# Substitutions in a minibinder against the WSC domain of mouse Kremen protein 2

Target, the Kremen protein 2 WSC domain: MPGYLGCFVDSGAPPALSGPSGTSTKLTVQVCLRFCRMKGYQLAGVEAGYACFCGSESDLARGRPAPATDCDQICFGHPGQLCGGDGRLGIYEVS

Starting binder: DDDEDDFFDLSELENEKFMKELLKEAKKNGVSEKARKKLKKMLKMVKKGEDINKIKRILLKIDHKEMRILMKIMKKIKKQ

Predicted starting complex, target first:
């Protein structure tokens, strides 16, 4: 996937991406990218198969990489696509 | 298409009235006791003014089967 930056820990204290967030029963990486672009954020992170978080480059500077295999949950909206994991964000650059 | 209306903004978790309705509807729609206990914990945290990020963390721990039901309920509540 273009713009993929990797799998990151999301403990929520503090949140790995500090911007807006939402959920979708049809979540895809493209849905999350669009949401974060419309909100004016440079980063989009998918989590748990259905959640989307937005953030900025300064959030990435605090990022804690996780093994790629931790981001193994299938997107609710696309069975061939991965949308992060349990406590794990798959982070993308918003173009 | 349903995709356009299906995105749920998690800032709504700060809204006590929303959380009370979500718990009520979860019971009516057969959401498991385990998941409802998490919703009750979230409601207590909302009433105490806890950090929404802690509340979001609890929501994201609900298993996918129950979460699919809950997301349908959340969409229904917002349409009212």
């Amino acid at each position: 996937m273009p713009g993929y930056l990797g799998c990151f820990v999301d403990s929520g204290a503090p949140p790995a991406l500090s911007g807006p967030s939402g959920t979708s029963t049809k979540l895809t990486v493209q849905v999350c990218l669009r949401f974060c672009r419309m909100k004016g954020y440079q980063l989009a992170g998918v989590e748990a198969g259905y959640a989307c978080f937005c953030g900025s480059e300064s959030d990435l500077a605090r990022g804690r990489p996780a093994p790629a295999t931790d981001c193994d949950q299938i997107c609710f909206g696309h069975p061939g696509q991965l949308c992060g994991g349990d406590g794990r964000l798959g982070i993308y650059e918003v173009s | 298409d349903d995709d356009e209306d299906d995105f749920f903004d998690l800032s709504e978790l700060e809204n006590e009235k929303f959380m009370k309705e979500l718990l009520k509807e979860a019971k009516k729609n057969g959401v498991s006791e385990k998941a409802r206990k998490k919703l009750k914990k979230m409601l207590k945290m909302v009433k105490k003014g806890e950090d929404i990020n802690k509340i979001k963390r609890i929501l994201l721990k609900i298993d996918h089967k129950e979460m699919r039901i809950l997301m349908k309920i959340m969409k229904k509540i917002k349409k009212q």

Every structure and outcome here is a computed prediction, with nothing measured in a laboratory.

## p.Asp6Ser, p.Phe7Leu and p.Arg68Leu

A candidate carrying p.Asp6Ser, p.Phe7Leu and p.Arg68Leu is predicted to bind about as tightly as the starting design, which remains the incumbent, the best design so far. In the binder's N-terminal loop, Ser6 gives up aspartate's hydrogen bonds to target Ser24, Thr25 and Lys26, while Leu7 keeps phenylalanine's partners. Leu68, in helix 5, adds contact with target Thr25. Gains and losses may cancel.

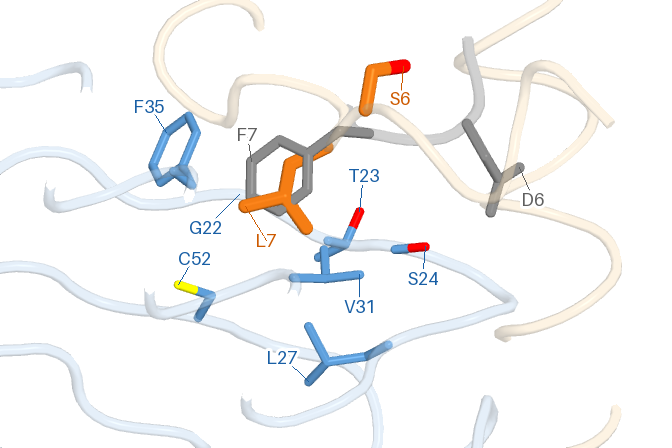
Binder p.Phe7Leu and p.Asp6Ser, old side chains gray and new ones orange, with target Ser24, Val31 and Phe35 in blue. Each close-up shows one of several predicted models, with close polar atoms joined by dashes; the text goes by what most predictions agree on, which may be fewer bonds.

## p.Phe8Val and p.Asp9Glu

With p.Phe8Val and p.Asp9Glu, the binder is predicted to bind more tightly, and it becomes the incumbent. Loop residue 8 keeps its backbone hydrogen bond to target Thr23. Whereas Asp9 only grazes the target, Glu9 lies against target Phe35 and forms a salt bridge with Lys39. Glutamate's extra methylene plausibly supplies the reach, although the two substitutions are not separated.

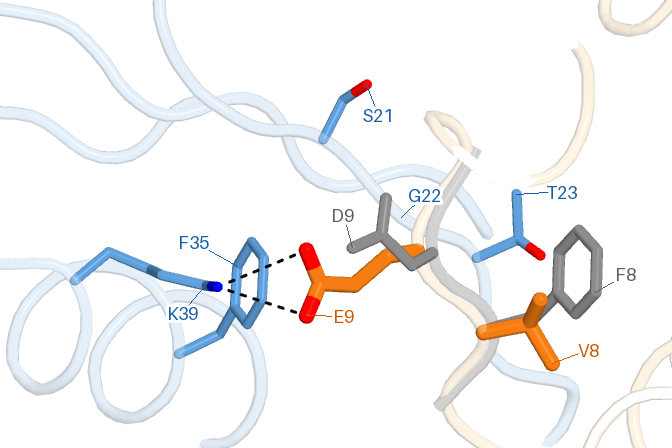
Binder p.Phe8Val and p.Asp9Glu beside target Thr23, Phe35 and Lys39.

## p.Asp6Tyr, p.Lys40Arg and p.Lys79Asn

Together, p.Asp6Tyr, p.Lys40Arg and p.Lys79Asn leave predicted binding essentially unchanged, and the incumbent stays. Tyr6 loses aspartate's side-chain hydrogen bonds but holds target Thr25 through its backbone. New hydrogen bonds from binder residues 3 to 5 may compensate. Binder positions 40 and 79 make no lasting target contact.

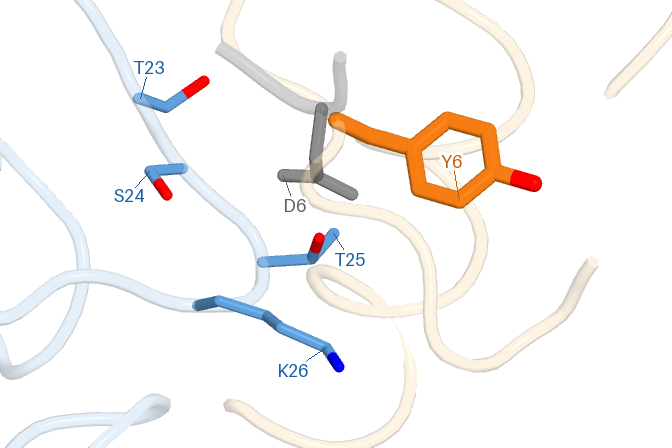
Binder p.Asp6Tyr with target Ser24, Thr25 and Lys26.

## p.Asp6His and p.Arg57Gln

The candidate with p.Asp6His and p.Arg57Gln is predicted to bind much like the incumbent and is set aside. His6 bonds to target Ser24 and Thr25 through its backbone and leans on Lys26. In helix 4, Gln57 lacks arginine's salt bridges to target Asp10 and Glu47. Either these matter little, or new contacts from the binder's N-terminus to target Val31 and Arg34 offset them.

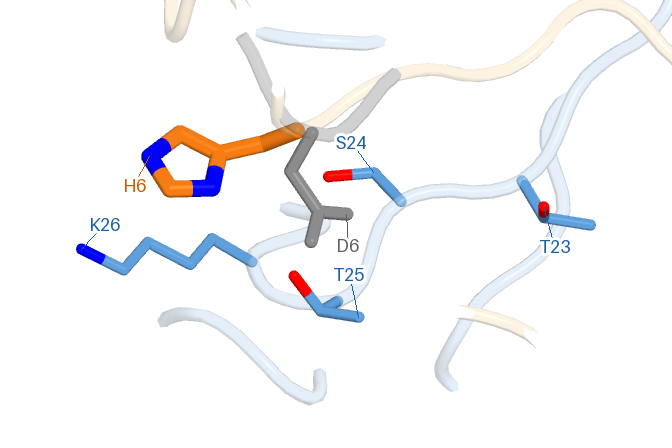
Binder p.Asp6His alongside target Thr23 to Lys26.

## p.Arg57Gln, p.Arg68Pro and p.Lys72Pro

Combining p.Arg57Gln, p.Arg68Pro and p.Lys72Pro gives a candidate predicted to bind more weakly, so the incumbent holds. Gln57 again loses the salt bridges, and binder His64 loses contact with target Ala48 and Tyr50. Proline lacks the amide hydrogen that a helix needs, so the prolines may distort helix 5, especially as Gln57 is tolerated in the previous candidate.

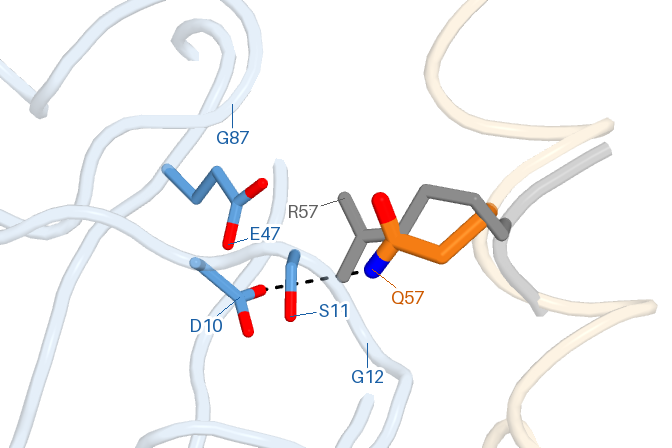
Binder p.Arg57Gln near target Asp10, Gly12 and Glu47.

## p.Glu4Met, p.Asp6His and p.Met71Ile

The binder bearing p.Glu4Met, p.Asp6His and p.Met71Ile is predicted to bind more tightly, and all three carry forward. Loop position 4 trades a salt bridge with target Arg34 for packing across Val31, Arg34 and Phe35 on the target helix. His6 hydrogen-bonds to target Ser24 and also reaches Val31. Ile71, in helix 5, keeps methionine's partners except target Phe76. Covering the helix's nonpolar face is a plausible cause, though no substitution is isolated.

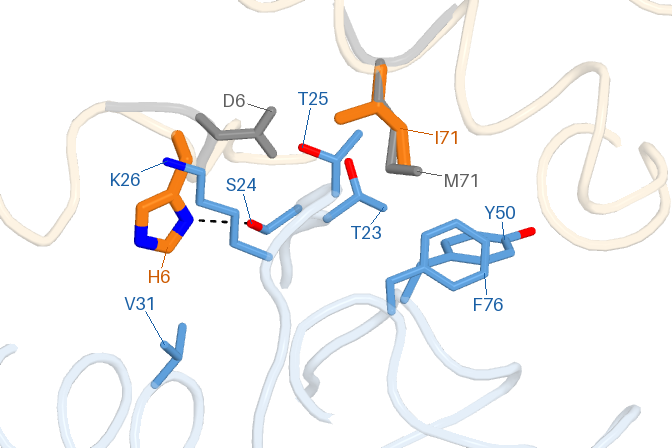
Binder p.Met71Ile and p.Asp6His with target Ser24, Val31, Tyr50 and Phe76.

## p.Asn15Asp, p.Val46Ala and p.Asn53Ser

After p.Asn15Asp, p.Val46Ala and p.Asn53Ser, the binder is predicted to bind more weakly, and the candidate is dropped. Binder positions 15 and 46 have no stable target contact, and Ser53 touches target Pro15 as asparagine does. Binder Arg57 lets go of target Asp10 and Gly12, but contacts at the substituted sites do not explain the result.

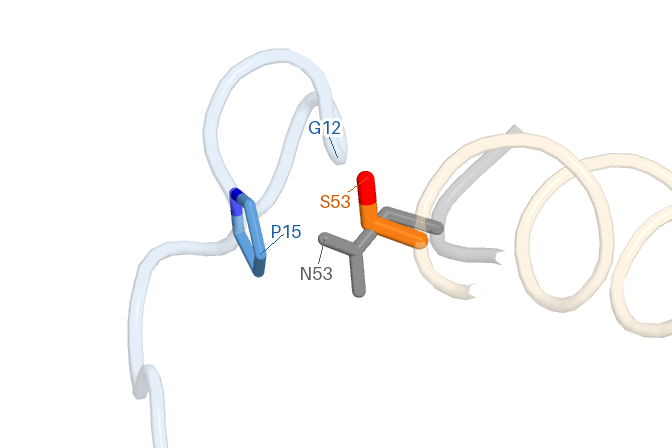
Binder p.Asn53Ser beside target Gly12 and Pro15.

## p.Asn53Ser, p.Lys56Ile and p.Glu66Asp

With p.Asn53Ser, p.Lys56Ile and p.Glu66Asp, the candidate is predicted to bind slightly more tightly and replaces the incumbent. In helix 4, Ile56 exchanges lysine's hydrogen bond to target Ser21 for contact with target Phe53, a ring suited to a nonpolar partner. Binder Ser53 stays on target Pro15, and binder Asp66 has no steady partner. Binder Leu59 gains a backbone hydrogen bond to target Tyr50, while binder Arg57 loses its salt bridges. The gains may narrowly outweigh that loss.

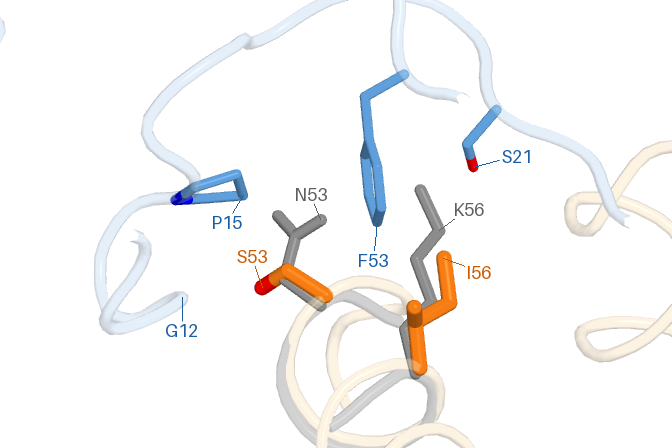
Binder p.Asn53Ser and p.Lys56Ile with target Pro15, Ser21 and Phe53.

## p.Arg57Val, p.His64Val and p.Arg68Leu

Predicted binding hardly moves with p.Arg57Val, p.His64Val and p.Arg68Leu, and none is kept. The valines lose hydrogen bonds to target Ser11, Ala48 and Gln73 but preserve contact with Gly12, Tyr50 and Phe76. Binder Leu68 adds target Thr25. Nonpolar coverage may count for more here than those hydrogen bonds.

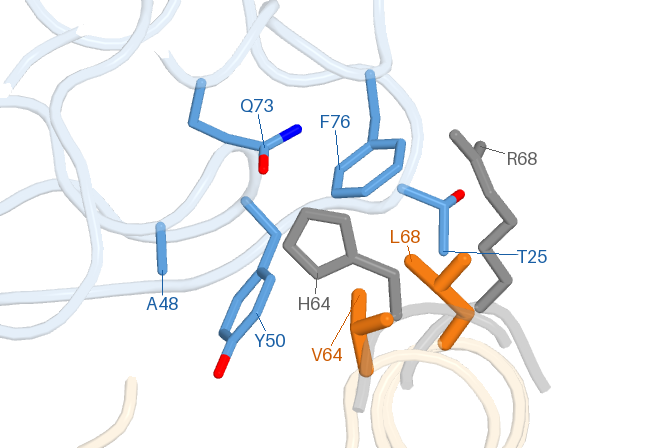
Binder p.His64Val and p.Arg68Leu near target Tyr50, Gln73 and Phe76.

## p.Phe7Tyr and p.Lys72His

The candidate with p.Phe7Tyr and p.Lys72His is predicted to bind about as tightly as the incumbent, which stays. Tyr7 keeps a ring against target Val31, Phe35 and Cys52 and adds a hydrogen bond to the Gly22 backbone. Binder His72 settles against target Thr25. Polar contacts lost elsewhere, with target Arg34 and Gln73, may balance these additions.

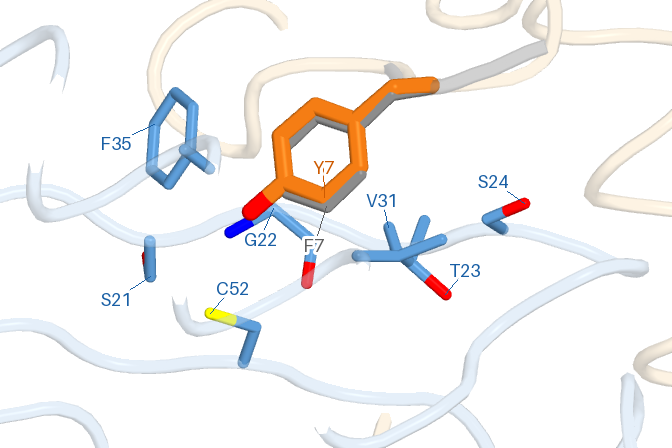
Binder p.Phe7Tyr among target Gly22, Val31, Phe35 and Cys52.

## p.Lys61His and p.Arg68Met

Introducing p.Lys61His and p.Arg68Met makes no appreciable difference to predicted binding, and neither carries forward. In helix 4, His61 loses lysine's salt bridge to target Asp86, while binder Met68 spans target Thr25 and Phe76. The bridge appears dispensable, at least alongside this added packing.

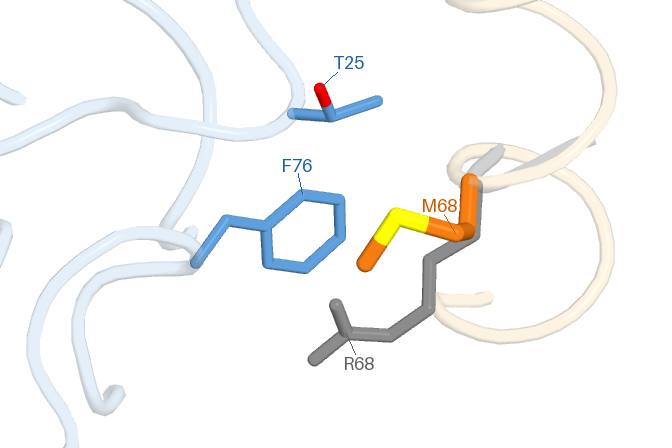
Binder p.Arg68Met with target Thr25 and Phe76.

## p.His6Ser, p.Met67Thr and p.Arg68Trp

A binder with p.His6Ser, p.Met67Thr and p.Arg68Trp is predicted to bind more weakly and is not retained. Ser6 still hydrogen-bonds to target Ser24, but neither it nor binder Met4 now covers target Val31. In helix 5, Thr67 still meets target Tyr50, and Trp68 adds target Thr25. Exposure of Val31 or threonine's poor fit to helices could contribute.

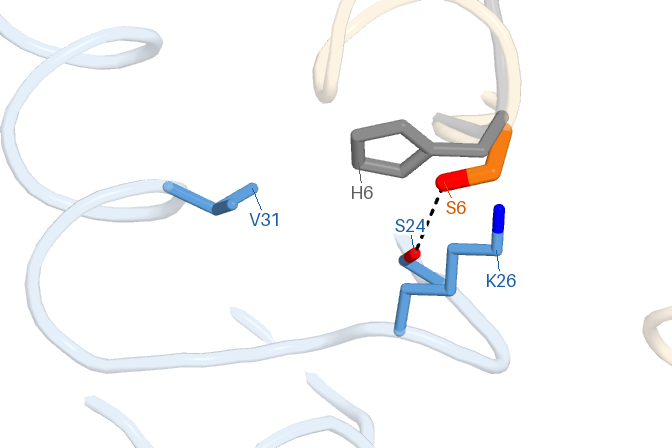
Binder p.His6Ser beside target Ser24, Lys26 and Val31.

## p.Val8Phe, p.Glu9Asp and p.Lys79Arg

The substitutions p.Val8Phe, p.Glu9Asp and p.Lys79Arg yield a candidate predicted to bind more weakly, leaving the incumbent in place. Phe8 adds packing against target Thr23, but the shorter Asp9 loses target Phe35 and Lys39. Binder Arg79 has no lasting contact. This reverses the earlier changes at positions 8 and 9 and supports the inference that glutamate's reach helps.

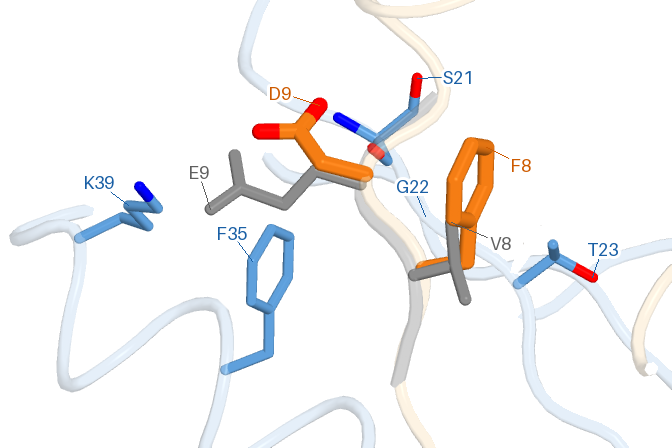
Binder p.Val8Phe and p.Glu9Asp with target Thr23, Phe35 and Lys39.

## p.Met4Lys, p.Phe7Thr and p.Lys61Tyr

Carrying p.Met4Lys, p.Phe7Thr and p.Lys61Tyr, the candidate is predicted to bind more weakly and is discarded. Lys4 leaves target Val31 and Phe35 and only brushes the like-charged Arg34. The binder's small Thr7 misses target Val31 and Cys52, and its Tyr61 cannot form the salt bridge to target Asp86. Uncovering the nonpolar patch around Val31 probably contributes.

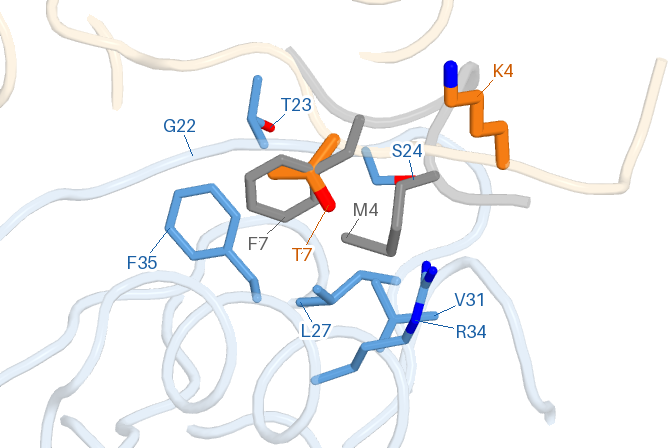
Binder p.Phe7Thr and p.Met4Lys near target Val31, Arg34 and Phe35.

## p.Asp1Glu, p.Phe7Leu and p.Met67Phe

With p.Asp1Glu, p.Phe7Leu and p.Met67Phe, the binder is predicted to bind far more weakly, and the incumbent stands. Glu1 loses the salt bridge to target Arg34, and Leu7 retains only target Gly22 and Phe35. Phe67 reaches target Thr23, while binder Ile71 loses that contact and binder Leu59 loses its hydrogen bond to target Tyr50. Because Leu7 is tolerated in the first candidate, crowding by the rigid Phe67 ring is a reasonable suspect, though the loop around Leu7 also differs now.

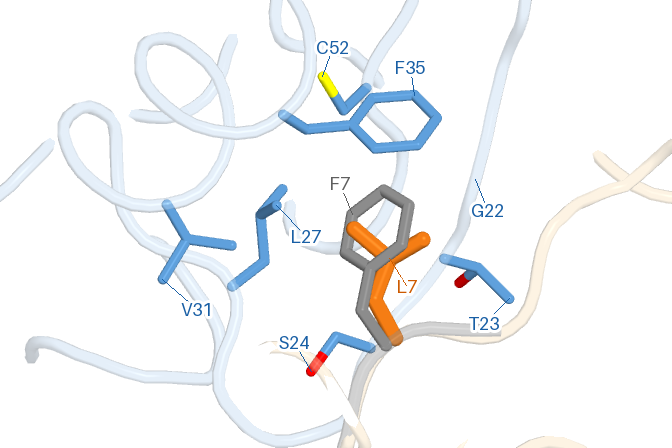
Binder p.Phe7Leu with target Gly22, Val31, Phe35 and Cys52.

## p.Phe7Met, p.Glu9Asp and p.Leu10His

Predicted binding stays roughly level under p.Phe7Met, p.Glu9Asp and p.Leu10His, so the incumbent continues. Met7 loses target Val31 and Cys52 but gains Ser24. Asp9 keeps the salt bridge to target Lys39 without touching Phe35. In helix 1, His10 preserves the backbone pairing with target Ser21 and adds side-chain hydrogen bonds to Ser21 and Thr23. The contacts alone do not show which changes offset which.

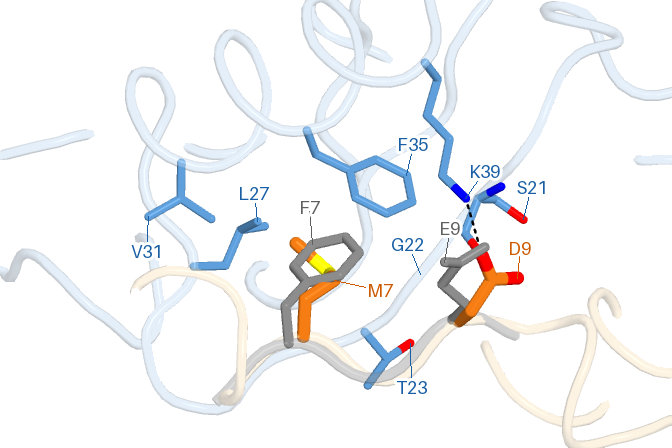
Binder p.Phe7Met and p.Glu9Asp beside target Thr23, Phe35 and Lys39.

## p.Glu9Asp and p.Leu10His

A candidate with just p.Glu9Asp and p.Leu10His is predicted to bind more weakly and is not adopted. Both residues make the same contacts as in the previous candidate, so histidine's hydrogen bonds apparently fail to replace the lost packing against target Phe35 and Thr23. The comparison suggests that Met7 compensates in this setting, for reasons the contacts leave unclear.

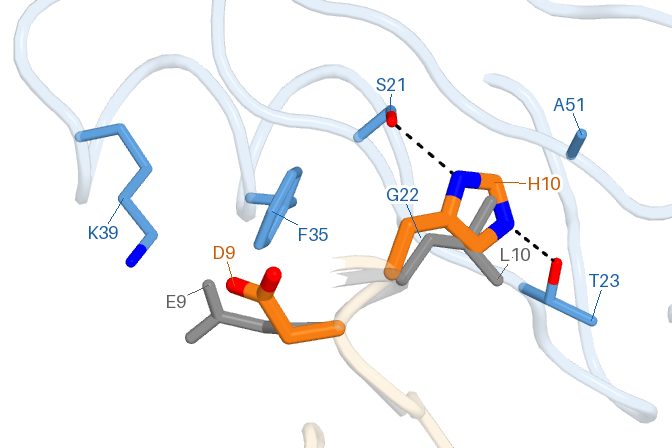
Binder p.Leu10His and p.Glu9Asp with target Ser21, Thr23, Phe35 and Lys39.

## p.Phe7Tyr, p.Arg57His and p.Arg68Trp

The candidate combining p.Phe7Tyr, p.Arg57His and p.Arg68Trp is predicted to bind comparably to the incumbent and does not replace it. Tyr7 again bonds to the target Gly22 backbone, and His57 keeps the hydrogen bond to target Ser11 while leaving Gly12. Trp68 covers target Thr25 and Phe76. Its tolerance here suggests that the earlier setback involving Trp68 owes more to binder Ser6 or Thr67.

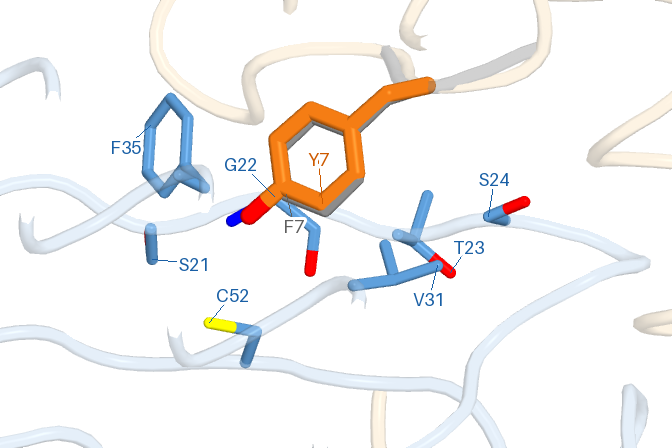
Binder p.Phe7Tyr near target Gly22, Val31 and Phe35.

## The resulting design

The best design overall carries p.Glu4Met, p.Asp6His, p.Phe8Val, p.Asp9Glu, p.Asn53Ser, p.Lys56Ile, p.Glu66Asp and p.Met71Ile. It is predicted to bind far more tightly than the starting binder, and its interface is modelled with confidence.

Final binder: DDDMDHFVELSELENEKFMKELLKEAKKNGVSEKARKKLKKMLKMVKKGEDISKIIRILLKIDHKDMRILIKIMKKIKKQ

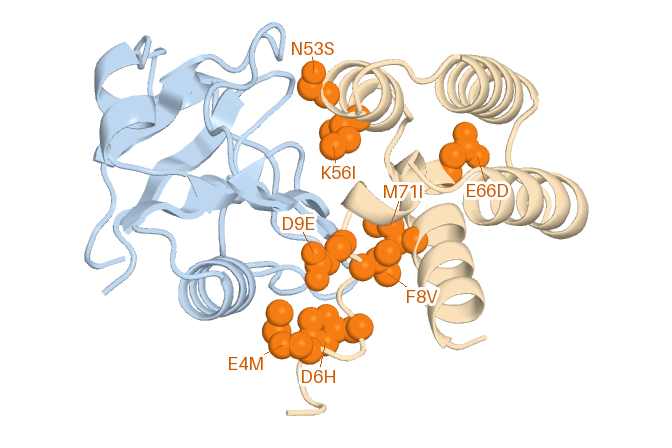
The whole final complex, target pale blue and binder pale orange, with side chains that differ from the start as orange spheres.

## What this target wants from a binder

The predictions favor covering two largely nonpolar surfaces, although the preferences at single positions are inferred from grouped substitutions. The first surface, around target Val31 and Phe35, takes the binder's N-terminal loop. It favors methionine at position 4, histidine at 6 alongside it, and a large side chain at 7, where phenylalanine and tyrosine both fit and leucine or methionine is sometimes tolerated. Glutamate at 9 reaches both target Phe35 and Lys39. The backbones of binder Val8 and Leu10 pair with target Thr23 and Ser21, and the acidic N-terminus meets target Arg34.

The second surface, formed by target Tyr50, Phe53 and Phe76, takes helices 4 and 5. Here the predictions favor aliphatic side chains, as in binder Ile56, Leu60, Met67 and Ile71. Binder positions 57, 61, 64 and 68 accept replacements with little predicted change, so their charges and hydrogen bonds appear secondary.

The predictions argue against prolines in helix 5, threonine or phenylalanine at 67, and combinations of small or charged loop residues that uncover target Val31. Aspartate at 9 also usually accompanies weaker predicted binding. Added hydrogen bonds bring no consistent gain, whereas every candidate carried forward extends nonpolar contact.